# A nanobody on the helical face of a GlcG/HbpS family protein

Helical surfaces that mix nonpolar and charged side chains pose a double problem: a binder has to cover the greasy groups without stranding the charges beside them. Here the surface belongs to a GlcG/HbpS family heme-binding protein from Pseudomonadota, and the binder is a nanobody of 113 residues. All structures and outcomes below come from predictions, and no affinity has been measured.

Target sequence: MTLELASQLASQAIATCTAAGFNVSVVVDDRAGQERVASRSDMAGPHTLVAAREKAYTSASSRVSTQALGERSRAPGGPAYLTYIPGFLLLGGGVPVNAGGEVIGAIGVAGAPSGLQDERCALTAIELLKDKISPGNSH

Starting nanobody: DVQLQASGGGSVQAGGSLRLSCVASQNISDFFVMGWYRQVPGSQRERVALIANTATKYAGSVEGRFTISRDNAKNSIYLQMNNLKPEDSAVYYCRAFTRNVYWGQGTQVTVSS

Numbering is sequential along each chain and follows no antibody scheme. Each step mutates the template, meaning the best design so far, and is compared with it.

## CDR1 and CDR2 on the target helices

As a result of F32A, predicted affinity decreases. The binder's Phe32, in CDR1, lies against the target's Arg120 and Leu123. Alanine keeps Leu123 and gains packing and a backbone hydrogen bond with Thr124, but leaves Arg120, as does the backbone of the binder's Phe31. New hydrogen bonds from CDR2 to the target backbone apparently cannot make up for the missing ring.

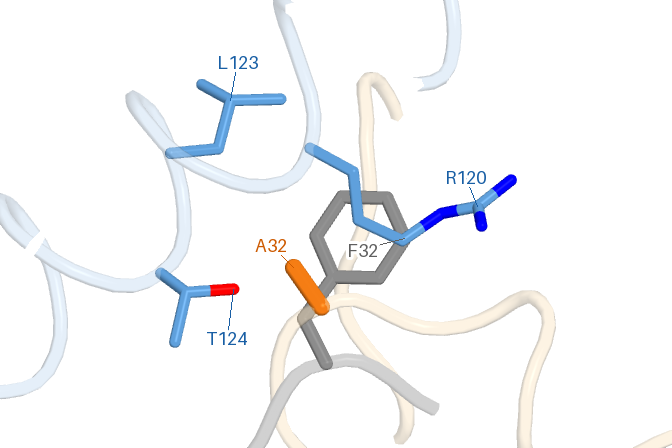
F32A near the target's Arg120, Leu123 and Thr124, with the old side chain gray, the new one orange and target residues blue. The close-ups each come from a single predicted structure, whose polar contacts are dashed; the text goes by what most predictions agree on, which may be fewer bonds.

With F31Q, predicted binding worsens sharply. The binder's Phe31 hydrogen-bonds to the target's Arg120 through its backbone, which glutamine could also do, yet the variant cannot be placed reliably. The contacts do not explain this; perhaps the ring helps shape CDR1.

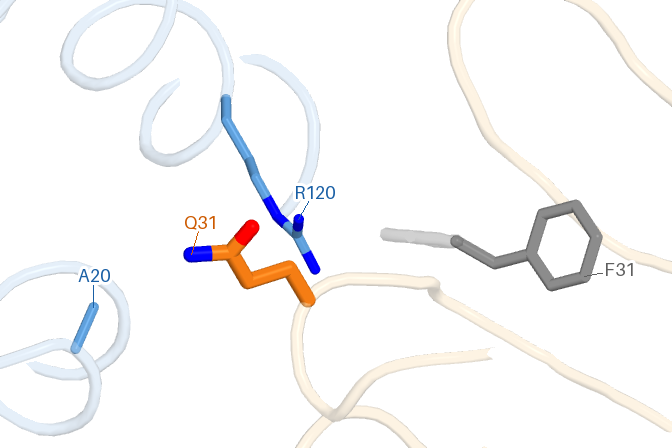
F31Q laid onto the template's pose, near the target's Ala20 and Arg120.

The prediction for N53V+K57H, both in CDR2, is a large loss. Valine reaches the target's Ala19, where Asn53 had no stable partner, and histidine rests on the target's Leu128 as Lys57 did. Nothing visible accounts for the loss, and neither mutation can be blamed alone.

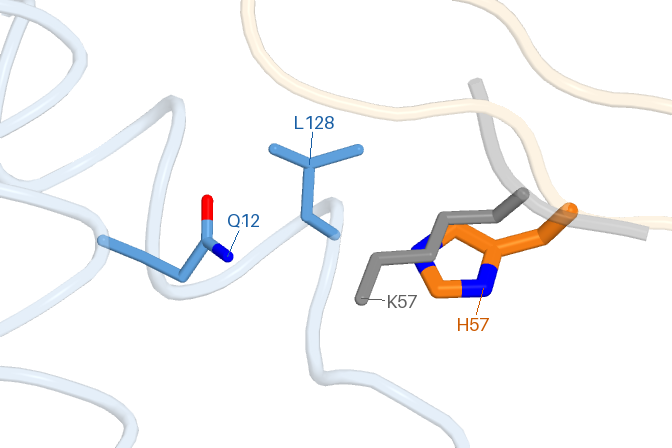
K57H near the target's Gln12 and Leu128.

## CDR3 and the surface from Glu119 to Leu128

F97D yields a much looser predicted binder. Phe97, in CDR3, covers the target's Leu123 and Glu127, whereas the aspartate variant has no dependable pose. A carboxylate here probably fails twice, offering the leucine little nonpolar surface and repelling the glutamate.

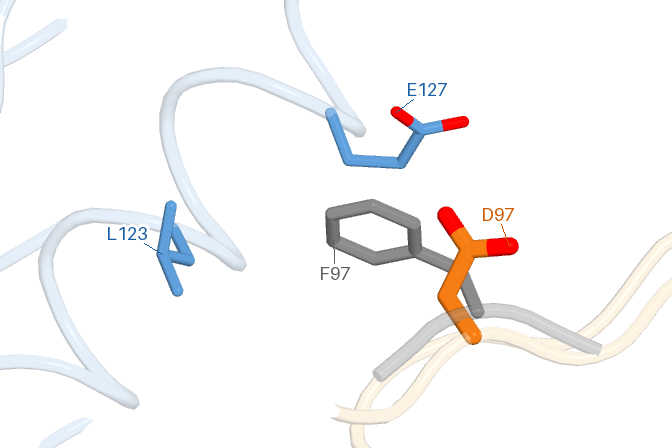
F97D laid onto the template's pose, near the target's Leu123 and Glu127.

Set against the template, R99K is far inferior in predicted binding. Arg99 of CDR3 forms a salt bridge with the target's Glu119, and with lysine the model no longer settles on a pose. Since the charge is preserved, I suspect that arginine's reach or its broad, hydrogen-bonding guanidinium group matters.

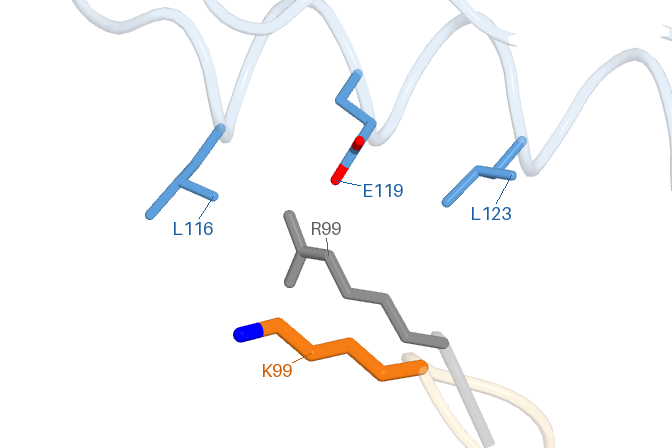
R99K laid onto the template's pose, near the target's Leu116, Glu119 and Leu123.

Carrying L50Y, the binder is impaired in predicted binding. Tyrosine contacts the target's Leu128 just as Leu50 of CDR2 did, but the binder's Val33 comes away from the target's Thr124. The larger ring may disturb the packing next door.

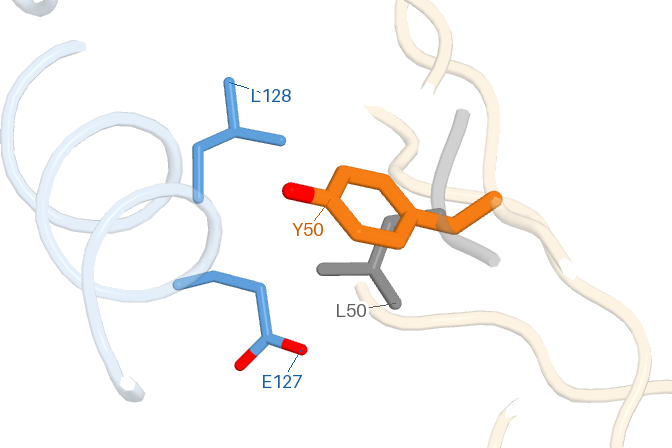
L50Y near the target's Glu127 and Leu128.

As a result of S29L+F31L, predicted affinity falls steeply. Both CDR1 residues hydrogen-bond to the target's Arg120 through their backbones, and the double mutant has no convincing placement. A change in loop shape is plausible, though the two leucines cannot be judged separately.

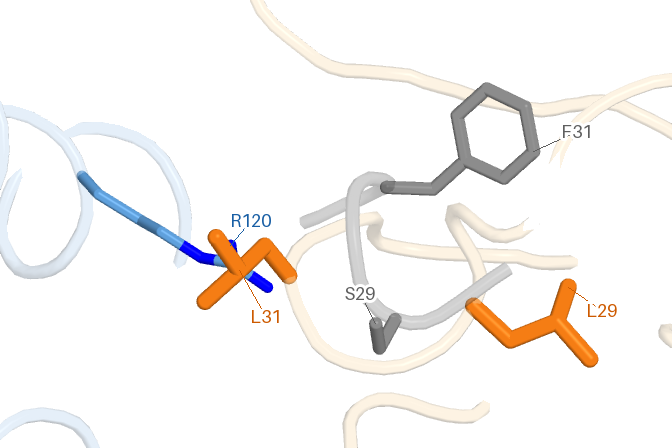
S29L+F31L laid onto the template's pose, near the target's Arg120.

With F32L+F97Y, predicted binding worsens greatly. Leu32 still meets the target's Arg120 and Leu123, and Tyr97 still meets its Leu123 and Glu127. With the partners unchanged, the contacts give no reason, and either mutation could be responsible. The starting design remains the template.

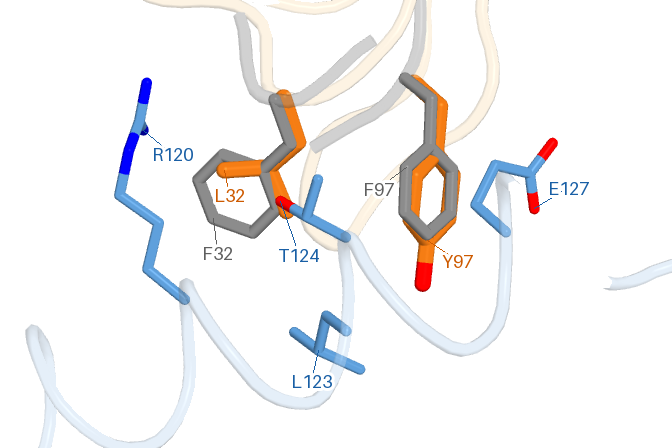
F32L+F97Y near the target's Arg120, Leu123, Thr124 and Glu127.

## Position 32 and the CDR2 loop

The prediction for F32Y+T54N is a gain. Tyr32 keeps an aromatic ring on the target's Arg120 and Leu123 while adding a hydroxyl. In CDR2, Thr54 hydrogen-bonded to the target's Gln12 and lay against its Thr16, whereas Asn54 leans on Ala19 instead. Neither the contacts nor a single mutant assigns the credit, and both mutations enter the template.

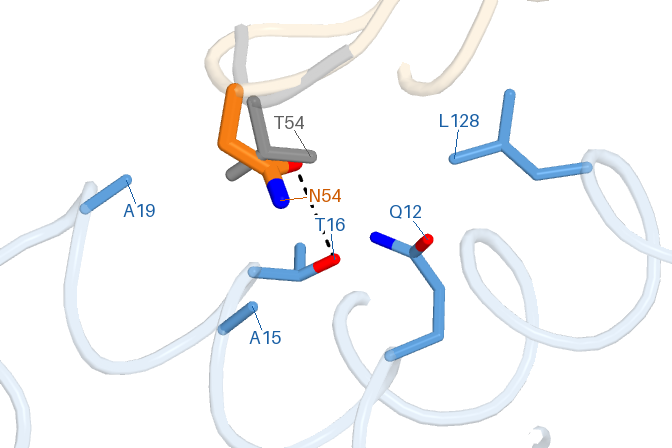
T54N near the target's Gln12, Ala15, Thr16, Ala19 and Leu128.

N53G yields a looser predicted binder. Neither asparagine nor glycine holds a lasting contact with the target here, so the cause may lie within CDR2. Glycine allows more backbone freedom, which could make the loop costlier to order.

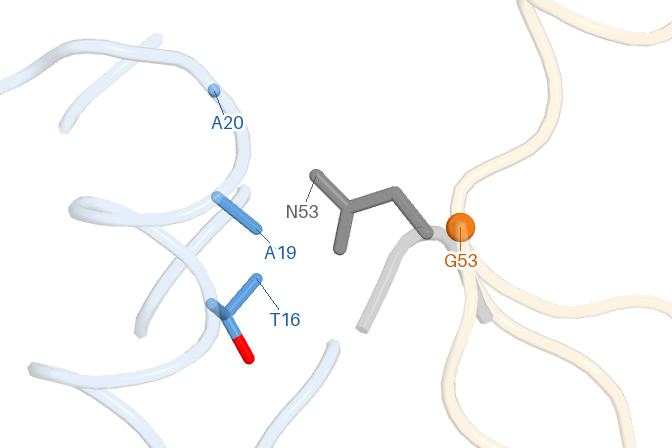
N53G near the target's Thr16, Ala19 and Ala20.

Set against the template, A52S is superior in predicted binding. Serine sits on the target's Leu128 as alanine did, and the changes appear in its CDR2 neighbors. Asn53 now hydrogen-bonds to the backbone of the target's Thr16, while Asn54 hydrogen-bonds to the target's Gln12 and touches Ala15. The small hydroxyl may help position the loop against that helix. Ser52 joins the template.

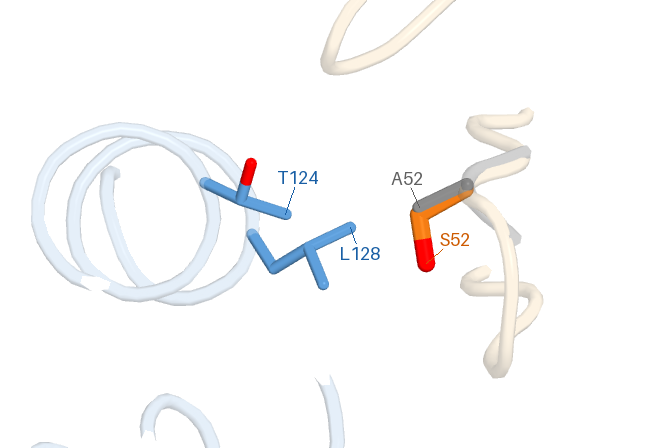
A52S near the target's Thr124 and Leu128.

Carrying Y32H, the binder is weaker in predicted binding. Histidine retains the target's Arg120 and Leu123, while the framework residue Arg47 loses its packing against the target's Asp131. The smaller, more polar ring probably covers its partners less well.

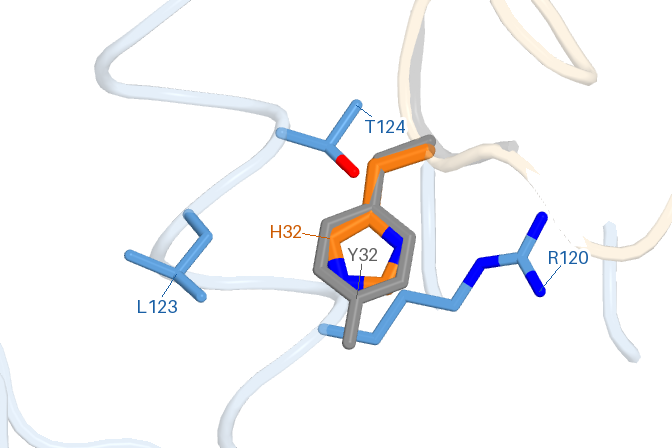
Y32H near the target's Arg120, Leu123 and Thr124.

As a result of Y32G, predicted affinity decreases. Glycine only grazes the target's Arg120 and Thr124, and the binder's Ser29 and Phe31 lose their backbone hydrogen bonds to Arg120. The binder's Arg47 again stops packing on Asp131, although its Asn53 picks up Ala19. Together with alanine and histidine, this suggests that position 32 needs a large aromatic side chain.

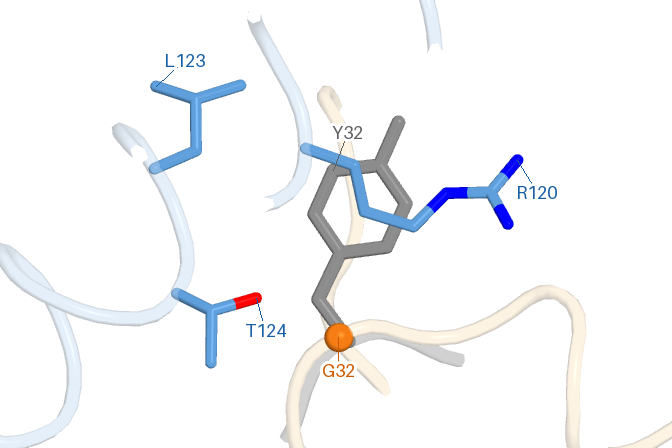
Y32G near the target's Arg120, Leu123 and Thr124.

With N53I, predicted binding holds about level. The hydrogen bond from Asn53 to the target's Thr16 backbone gives way to packing against Thr16, Ala19 and Ala20, and the binder's Arg47 loses its packing on Asp131. Nonpolar contact seems roughly to repay what is lost. The template keeps asparagine.

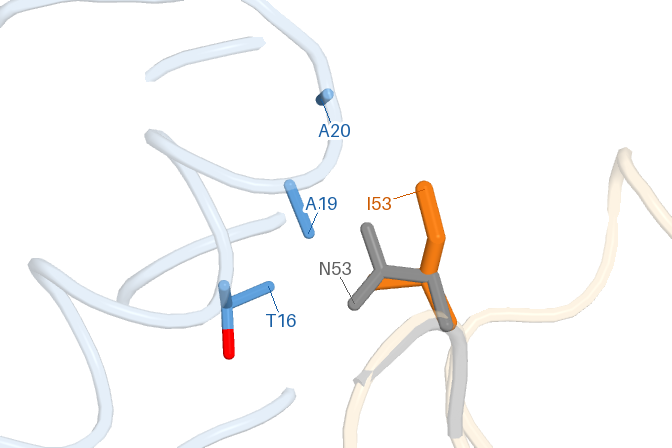
N53I near the target's Thr16, Ala19 and Ala20.

The prediction for S52Y is a large loss. Tyrosine adds the target's Thr124 to the Leu128 contact that serine made, but its surroundings rearrange. The binder's Arg47 abandons Asp131, salt bridge included, for the backbone of Leu128. Its Asn54 trades the hydrogen bond to Gln12 for one to the backbone of Ala19, which Asn53 also touches. The ring is probably too large for this space.

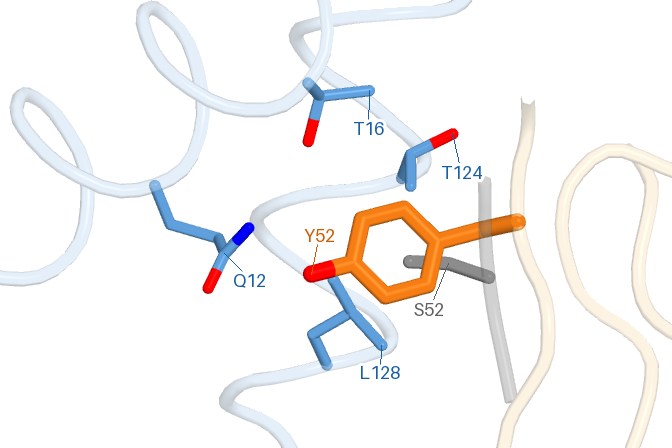
S52Y near the target's Gln12, Thr16, Thr124 and Leu128.

## The patch around Glu127 and Leu128

R95G yields a looser predicted binder. Arg95 of CDR3 forms a salt bridge with the target's Glu127, and glycine offers no replacement. The binder's Phe97 also leaves Leu123, and its Asn54 loses hydrogen bonds to Gln12 and Thr16 while shifting toward Ala19. The ion pair may therefore help hold the wider interface in register.

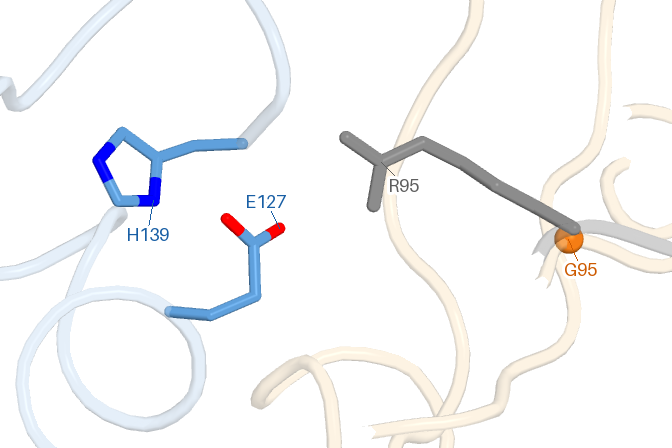
R95G near the target's Glu127 and His139.

Set against the template, F97M is superior in predicted binding. Methionine covers the target's Leu123 and Glu127 as phenylalanine did, and the binder's Arg47 gives up its packing on Asp131 but keeps the salt bridge. No new contact explains the gain, though a flexible nonpolar chain may fit more closely than a rigid ring. Met97 is carried forward.

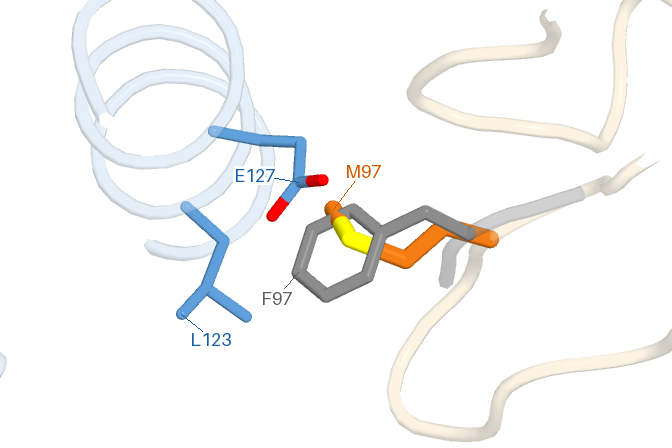
F97M near the target's Leu123 and Glu127.

Carrying S52Y, now alongside Met97, the binder is severely impaired in predicted binding. Tyrosine again extends from the target's Leu128 to Thr124. This time the binder's Val33 and Leu50 both lose Leu128, its Arg47 leaves the target's Lys130, and its Arg95 comes close to that lysine's positive charge. The details differ between the two backgrounds, but both suggest crowding.

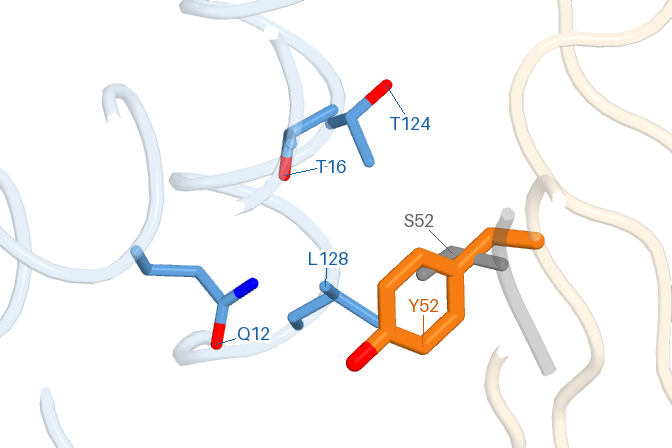
S52Y near the target's Gln12, Thr16, Thr124 and Leu128.

## The interface as a whole

The best design carries F32Y+A52S+T54N+F97M. It is predicted to bind far better than the starting nanobody, and its interface is modelled with confidence.

Final nanobody: DVQLQASGGGSVQAGGSLRLSCVASQNISDFYVMGWYRQVPGSQRERVALISNNATKYAGSVEGRFTISRDNAKNSIYLQMNNLKPEDSAVYYCRAMTRNVYWGQGTQVTVSS

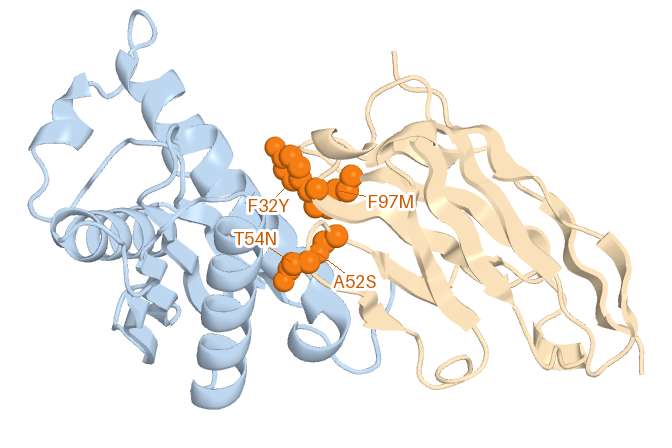
The final complex, with the target pale blue, the binder pale orange and side chains that differ from the start as orange spheres.

The predictions favor nonpolar cover for the target's Leu123 and Leu128, with arginines facing the nearby acids. On the binder, position 32 does best with a large aromatic ring against Arg120 and Leu123. Position 97 prefers methionine to phenylalanine and rejects aspartate. Arg95 should stay paired with Glu127 and Arg99 with Glu119, where even lysine fails. Arg47 pairs with Asp131, although it was never mutated. Phe31 is worth keeping, even though its contact is through the backbone.

Around the target's Leu128, the models favor the binder's existing Val33 and Leu50 with a small residue at 52, preferably serine. Asn53 and Asn54 supply hydrogen bonds toward the target's Gln12 and Thr16, though isoleucine serves about as well at 53, and Asn54 was only introduced together with Tyr32. The changes to avoid, on these predictions, are tyrosine at 50 or 52, glycine at 53 or 95, and a smaller side chain at 32.